# An antibody Fv against carboxymuconolactone decarboxylase

An asparagine near the end of a helix marks this site on a bacterial carboxymuconolactone decarboxylase, offering hydrogen bonds through both its side chain and its backbone. All structures here are generated by a model, and the binding effects are predicted from them, not measured.

Target sequence: MISTTAAGAIEQGRADERRRRGEDTLAAITGSAGQSVVDALRDLSPELGHWIVDFAYGDVFSRPALSLPTRELTTIAALTALGNAQPQLKVHIEGALNVGCTPEQIVEVIIQMAVYAGFPSALNGISAAREVFERRGVTIAVHP

Starting Fv: VH: EVKLVESGGDLVKPGGSLKLSCAASGFTFSDYMMSWVRQTPDKRLEWVATIQLDESSTYYPDSVKGRFTISRDNAKNTLYLQIDSLKSEDTAIYFCARLGPGAQSAYWGQGTSVTVSS VL: DIVMTQSPATLSVTPGDRVSLSCRASQTVDSYLHWYQQKSHESPRLLIKFASRLESGIPSRFSGSGSGSDFTLSINSVEPEDVGVYYCQNGFSFRSTFGGGTKLEIK

Co-folded model of the target and the binder:
């Protein structure tokens, strides 16, 4: 007999909080874009959509030791260095702006990736940033 | 816990100047974009300035550009608005606001009143 | 700058009514649209963020919908305490323009 128990109700409450935290964090970073990705996964892999919300945003991004701006800069570094995730890179450049990263900080992170991932990856990252900055009406002061 | 307190509003003649202050407490001030929003006597809200986490980028509507300057001192947890060349249409209650994700204005001060009259 | 247009300017209702307030943007703001309530002698209070997400502590009778350029704030059963002015705000850019407001009053 393992039907409804106090332990089962507590576990459901934790799962509900995890999901809500993930949804709030996803919206704060990506606006509607993140949910659109999750919705588009419903036909082939709803589980991947659930894990994006619950694990990536509910668990990892919600850990308190790093602020959301810091997490977005770290994400931009990783995606720039991978070089094969341009759509996700653009989402997270926009996400960084949404959570208060400066345009200068975003560009500095991308420049740094030339050291570790090579110039083609950094150049593609600059192109992604330019596209997002133009769409959002953002300007940047260039420093030699 | 989050608290924003504006000060510096006054009665001023056209052409005059004021510097408004907003004292922030209960949060890490340097982690947040800040803005000034004014409410005119007809109860309309008008955004007048936004500033990044530092002073690297500032934004203004055309109605105040060149006359208003937003600034911040992150060491003193204080936001400022310098308002120059005051006009009668600048008469308003001036609020500071802490911007959240997507530029939402989640926390507001009580406002400080600026009246411009001859 | 993105112009935010609200209608109606004033809405007179009876407690218990379901009401809808409109906000239109002059160009797309995606879902970066936020709603505020201002009661008499108070500062504005955030109600709805990202078009449809209820802010913590706001009663569930409030809801928001829409995306792109056309947005609605709904109150499914108006209470006397809901009297005030409601504003929408563009969050798509750091030039965070506001709508002109809708005054809600009890007749």
């Amino acid at each position: 007999m393992i039907s409804t128990t106090a332990a089962g109700a507590i576990e459901q409450g934790r799962a509900d909080e995890r999901r809500r935290r993930g949804e709030d964090t996803l919206a704060a970073i990506t606006g509607s874009a993140g949910q659109s990705v999750v919705d588009a996964l419903r036909d082939l892999s709803p589980e991947l959509g659930h894990w994006i919300v619950d694990f990536a945003y509910g668990d990892v991004f919600s850990r308190p030791a790093l602020s959301l701006p810091t997490r977005e800069l770290t994400t931009i570094a990783a995606l720039t260095a991978l070089g094969n995730a341009q759509p996700q890179l653009k989402v997270h450049i926009e996400g960084a702006l949404n959570v208060g990263c400066t345009p200068e900080q975003i560009v500095e992170v991308i420049i740094q990736m030339a050291v570790y991932a090579g110039f083609p990856s950094a150049l593609n990252g600059i192109s992604a940033a330019r596209e997002v900055f133009e769409r959002r009406g953002v300007t940047i002061a260039v420093h030699p | 816990e989050v608290k924003l307190v504006e000060s510096g509003g006054d009665l001023v003649k056209p052409g005059g100047s004021l510097k408004l202050s907003c004292a922030a407490s209960g949060f890490t001030f340097s982690d947040y974009m800040m803005s000034w929003v004014r409410q005119t006597p007809d109860k309309r809200l008008e955004w007048v300035a936004t500033i990044q986490l530092d002073e690297s980028s500032t934004y203004y509507p055309d109605s105040v550009k060149g006359r208003f300057t937003i600034s911040r001192d992150n060491a003193k947890n204080t936001l400022y608005l310098q308002i120059d060349s005051l006009k009668s249409e600048d008469t308003a209650i001036y609020f500071c606001a802490r911007l959240g994700p997507g530029a939402q204005s989640a926390y507001w001060g009580q406002g400080t009143s600026v009246t411009v009259s001859s | 700058d993105i112009v935010m247009t609200q209608s109606p300017a004033t809405l007179s209702v009876t407690p218990g009514d379901r009401v809808s307030l409109s906000c239109r943007a002059s160009q797309t703001v995606d879902s970066y649209l936020h709603w505020y309530q201002q009661k008499s002698h108070e500062s504005p209070r955030l109600l709805i963020k990202f078009a449809s997400r209820l802010e913590s502590g706001i009663p569930s009778r409030f809801s928001g919908s829409g995306s792109g350029s056309d947005f609605t704030l709904s109150i499914n059963s108006v209470e006397p305490e809901d009297v005030g002015v409601y504003y929408c705000q563009n969050g798509f850019s750091f030039r965070s323009t506001f709508g002109g407001g809708t005054k809600l009053e009890i007749k």

H: and L: mark the antibody's heavy and light chains, and unprefixed residues belong to the target. Numbering is sequential along each chain.

The asparagine is Asn98, which initially hydrogen-bonds to L:Tyr32 and the backbone of H:Gly102. The heavy chain also meets the loop from Gly100 to Thr102, while the light chain covers the stretch from Asp24 to Gly31 and reaches Arg136.

## Step 1: H:L53Y, L:S31G and L:F50L

The variant with H:L53Y, L:S31G and L:F50L is predicted to have much lower affinity. In the starting design, H:Leu53 rests against Gly100, L:Ser31 grazes Ser32, and L:Phe50 covers Ala27, Ala28 and Gly31. The variant has no reliable docked structure, and the loss cannot be divided among the added bulk, the missing hydroxyl and the removed ring.

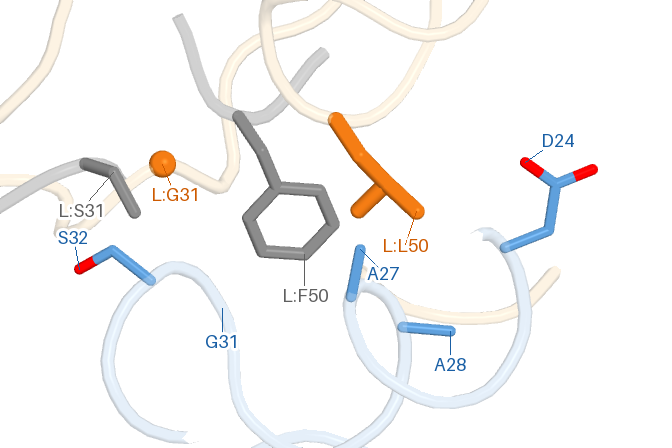
L:F50L and L:S31G near Ala27, Ala28, Gly31 and Ser32, with old side chains gray, new ones orange and target residues blue. Here and below, any dashes link polar atoms that lie close in one sampled model; the discussion ignores those that don't recur across predictions.

## Step 2: L:R53P

L:R53P appears to impair predicted binding severely. In CDR-L2, L:Arg53 forms a salt bridge with Asp24 and lies against Ala27. Proline has neither the charge nor the reach, and it constrains the backbone. Any of these could matter, though the variant's placement is too uncertain to tell.

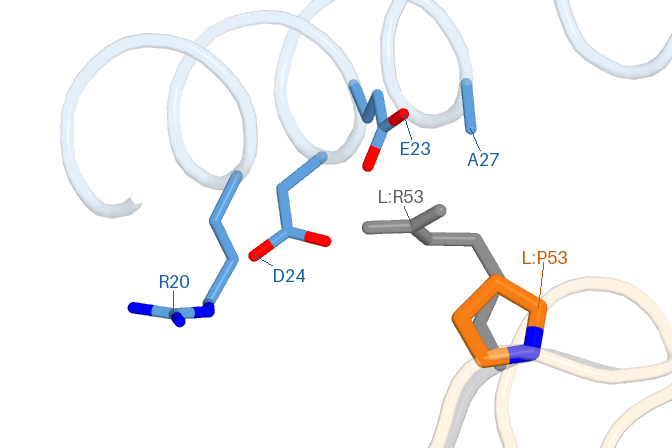
L:R53P with Arg20, Glu23, Asp24 and Ala27.

## Step 3: L:R53Q

Introduced into the running best, L:R53Q loosens modelled binding. Glutamine is polar and flexible but cannot form a salt bridge with Asp24, and no dependable complex emerges. The drop is smaller than with proline, suggesting that the charge matters and that proline carries an additional cost.

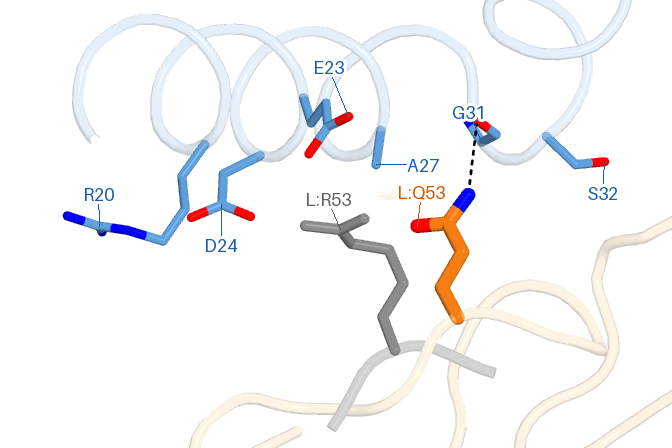
L:R53Q with Glu23, Asp24 and Ala27.

## Step 4: L:Y32R

For L:Y32R, the predicted effect on binding is strongly unfavorable. The CDR-L1 tyrosine sits against Gly31, Asn98 and Arg136 and hydrogen-bonds to Glu94 and Asn98. Arginine could in principle pair with Glu94, but it gives up the rigid ring and brings positive charge near Arg136. With the variant's position unresolved, these remain possible explanations.

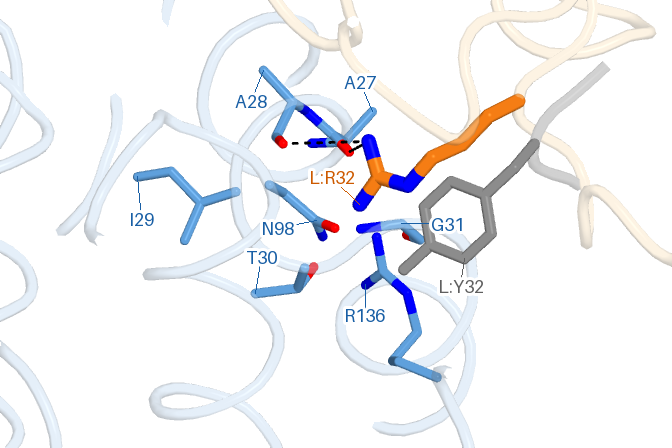
L:Y32R with Gly31, Asn98 and Arg136.

## Step 5: H:Q52Y, H:G100N and L:Y32R

With H:Q52Y, H:G100N and L:Y32R together, predicted binding strength seems far lower than for the running best. H:Gln52 ordinarily leans on Thr102, and H:Gly100 only brushes Asn98. The variant cannot be placed with confidence. Since L:Y32R is damaging alone, this step says little about either heavy-chain substitution.

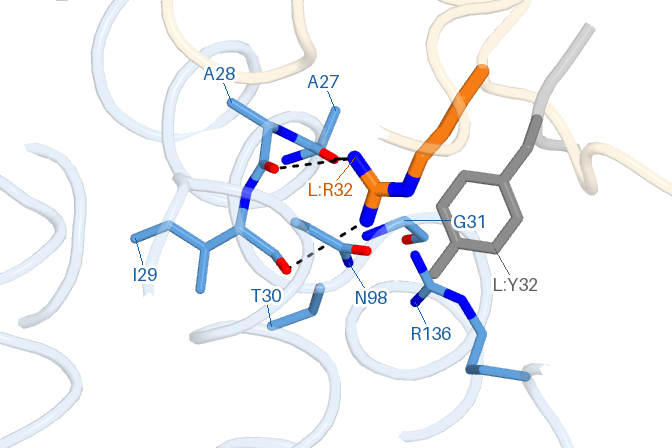
L:Y32R with Ala28, Gly31, Asn98 and Arg136.

## Step 6: H:P101I, L:S31L and L:F92I

The combination of H:P101I, L:S31L and L:F92I is predicted to lower affinity. Beforehand, H:Pro101 meets Ala28, L:Ser31 skims Ser32, and L:Phe92 lies against Arg136 while hydrogen-bonding to it through the backbone. Aliphatic replacements remove a constraint on CDR-H3, a hydroxyl and an aromatic face. The resulting complex is uncertain, and no single cause stands out.

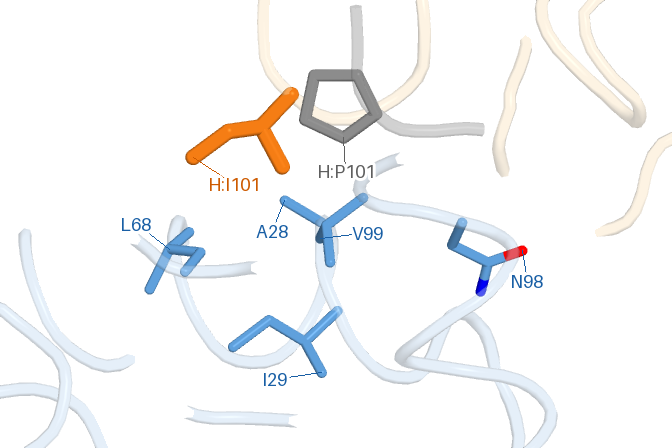
H:P101I with Ala28, Asn98 and Val99.

## Step 7: H:Q52R

H:Q52R appears to improve modelled binding and becomes the running best. In CDR-H2, glutamine simply touches Thr102. Arginine keeps that contact, extends to Leu97, and hydrogen-bonds to the backbones of Leu97 and Cys101. Carbonyls exposed where a helix ends are good partners for a long, positively charged donor, which plausibly explains the gain.

Other contacts form too: H:Leu53 with Pro69, H:Ser57 with Thr102, and L:Phe94 with Arg136.

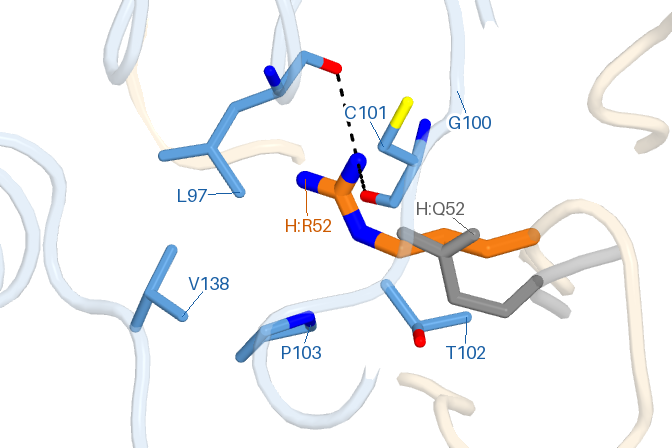
H:Q52R with Leu97, Gly100, Cys101 and Thr102.

## Step 8: L:F50T

Built into the running best, L:F50T tightens predicted binding and is carried forward alongside H:Q52R. The phenylalanine by now rests only on Gly31, and threonine makes just glancing contact with Ala27. L:Phe94 gains Val138, but L:Tyr32 loses a hydrogen bond to Arg136 and L:Arg53 loses its contact with Ala27.

These contacts do not clearly account for the improvement. A compact side chain may simply fit this alanine and glycine surface more easily.

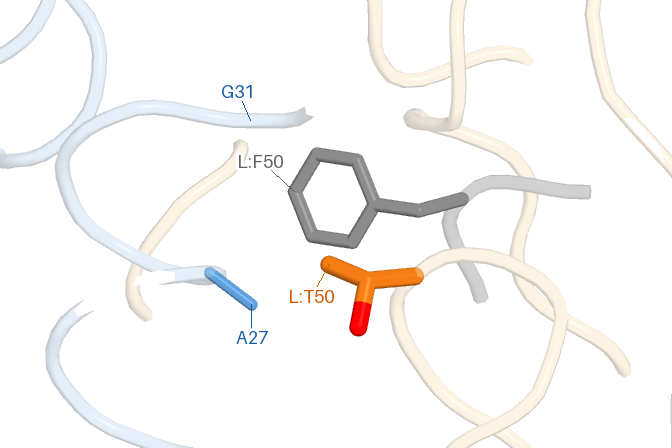
L:F50T with Ala27 and Gly31.

## Step 9: H:L53F

The computed verdict on H:L53F is strongly unfavorable. In the running best, this CDR-H2 leucine fits against Pro69 and Gly100, and its backbone hydrogen-bonds to that of Gly100. Phenylalanine yields no trustworthy complex. A rigid ring may be too bulky so close to the target's backbone, which would also fit the tyrosine variant in step 1.

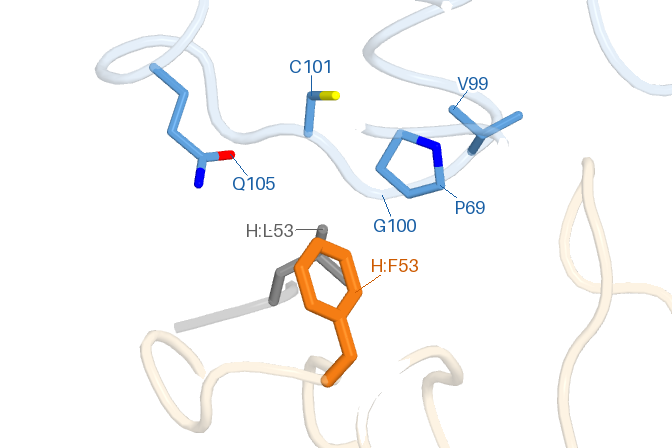
H:L53F with Pro69, Val99 and Gly100.

## Step 10: H:S56T, H:A103P and L:Y32F

For the variant combining H:S56T, H:A103P and L:Y32F, expected binding strength falls far below the running best. H:Ser56 has only marginal contact with Thr102 and Glu104, as does H:Ala103 with Asn98. L:Tyr32 hydrogen-bonds to Glu94, Asn98 and the Gly31 backbone, and phenylalanine lacks the hydroxyl for such bonds.

That loss is a natural suspect, but proline could also distort CDR-H3. The variant has no settled binding mode, and its substitutions cannot be separated.

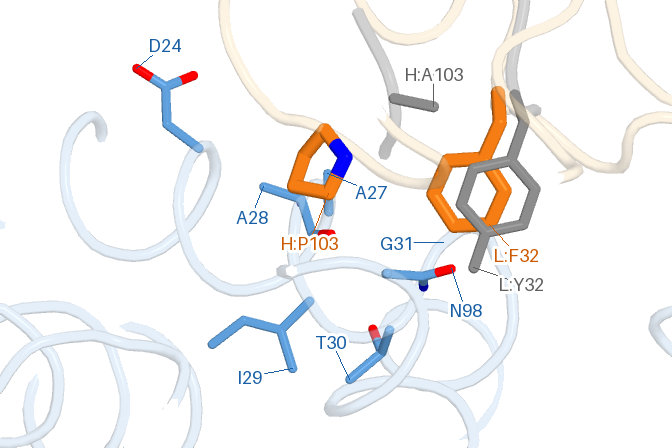
L:Y32F and H:A103P laid onto the earlier design's pose, with Ala27, Ala28, Gly31 and Asn98.

## Step 11: H:D31E, H:R52Q and L:F92Y

The variant carrying H:D31E, H:R52Q and L:F92Y is predicted to lose much of its affinity. It lengthens the CDR-H1 acid that touches Ser67, removes the arginine bonded to the Leu97 and Cys101 backbones, and adds a hydroxyl to the ring beside Arg136. Its docking is unreliable. Undoing step 7 probably contributes, although the other substitutions may share the cost.

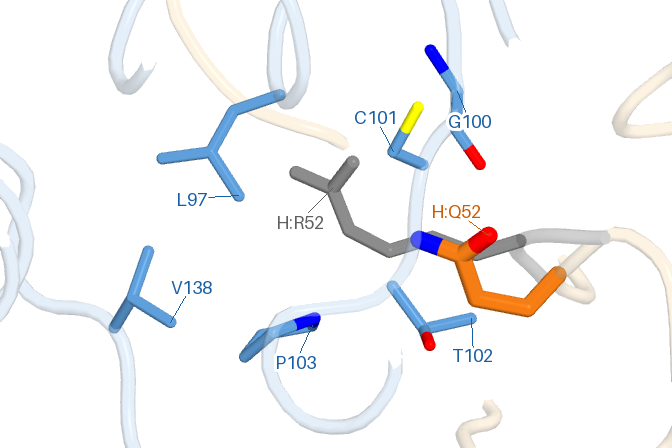
H:R52Q with Leu97, Cys101 and Thr102.

## Step 12: H:D31E, H:L53Q and H:G102Q

Together, H:D31E, H:L53Q and H:G102Q appear to improve predicted binding, and all three enter the running best. H:Gln102 keeps the glycine's backbone hydrogen bond with Asn98, settles against that residue, and adds hydrogen bonds to the backbones of Ala27 and Ala28. CDR-H3 thus links two target helices.

The other substitutions shed contacts. H:Glu31 no longer holds Ser67, while H:Gln53 leaves Pro69 and only skims Gly100, without the earlier backbone bond. H:Arg52 shifts its hydrogen bonding from Leu97 and Cys101 to the Gly100 backbone, H:Met33 loses Gly100, and L:Thr50 gains Gly31. H:G102Q is the likeliest source of the gain, but it is never tested alone.

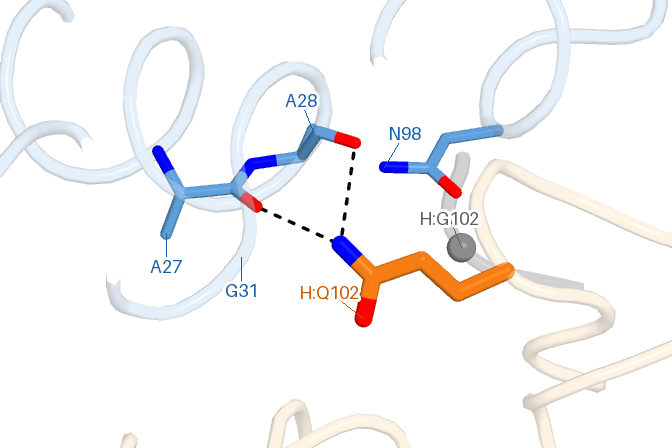
H:G102Q with Ala27, Ala28 and Asn98.

## Step 13: L:Y32S

Placed in the running best, L:Y32S greatly loosens modelled binding. Serine retains a hydroxyl but makes no lasting contact with the target. The packing against Gly31, Asn98 and Arg136 disappears with the hydrogen bonds to Glu94 and Asn98, and H:Pro101 loses Val99. Taken with the arginine and phenylalanine variants, this suggests that the site wants a hydroxyl held out on a ring.

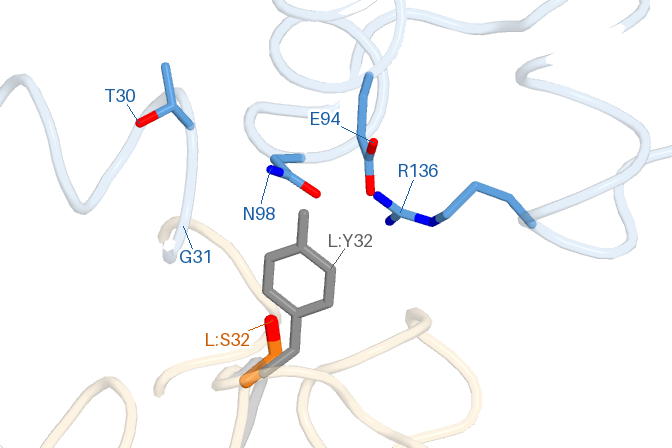
L:Y32S with Gly31, Glu94, Asn98 and Arg136.

## Step 14: L:F94M

For L:F94M, the predicted effect on binding is about neutral, and the running best stands. This CDR-L3 phenylalanine now only grazes Leu97, and methionine finds no steady partner. H:Pro101 again loses Val99, here without evident cost. The ring seems to contribute little at this edge of the interface.

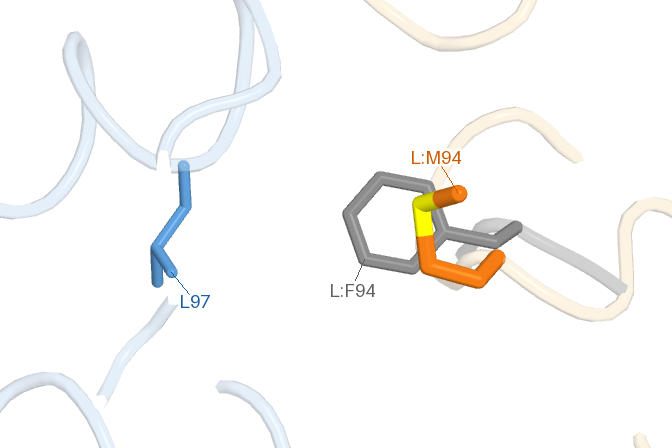
L:F94M with Leu97.

## The final design

The overall best is the design from step 12, carrying H:D31E, H:Q52R, H:L53Q, H:G102Q and L:F50T. It is predicted to bind far better than the starting Fv, and its interface is modelled with confidence.

Final Fv: VH: EVKLVESGGDLVKPGGSLKLSCAASGFTFSEYMMSWVRQTPDKRLEWVATIRQDESSTYYPDSVKGRFTISRDNAKNTLYLQIDSLKSEDTAIYFCARLGPQAQSAYWGQGTSVTVSS VL: DIVMTQSPATLSVTPGDRVSLSCRASQTVDSYLHWYQQKSHESPRLLIKTASRLESGIPSRFSGSGSGSDFTLSINSVEPEDVGVYYCQNGFSFRSTFGGGTKLEIK

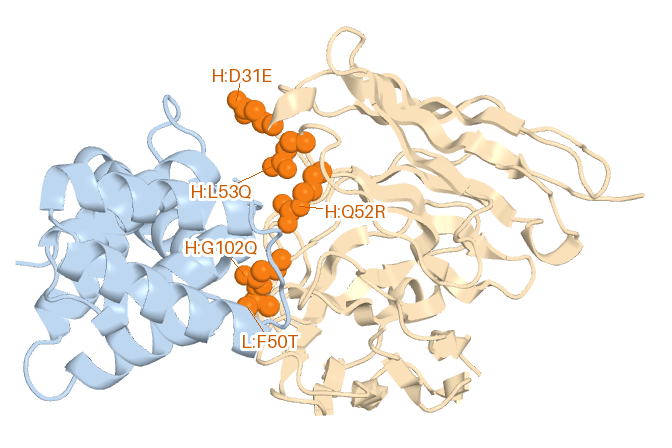
The whole final complex, with the target pale blue, the Fv pale orange and side chains that differ from the start as orange spheres.

## What this target wants

The predictions favor a tyrosine at L:32, with its ring against Gly31, Asn98 and Arg136 and its hydroxyl within reach of Glu94 and Asn98. They also favor arginine at L:53 to pair with Asp24, and long donors directed at exposed target backbone: arginine at H:52 near Gly100 and, less certainly, glutamine at H:102 near Ala27 and Ala28. At L:50, compact threonine is preferred to phenylalanine.

H:Pro101 on Ala28 and Val99, L:Phe92 on Arg136, L:Ser31 bonded to Ser32, and L:Asp30 paired with Arg135 complete the modelled interface, though their individual value is untested. L:Asp30 also sits near the like-charged Glu94.

The predictions argue against replacing L:Tyr32, removing the charge at L:53, or putting an aromatic ring at H:53. L:94 appears more tolerant, accepting either phenylalanine or methionine.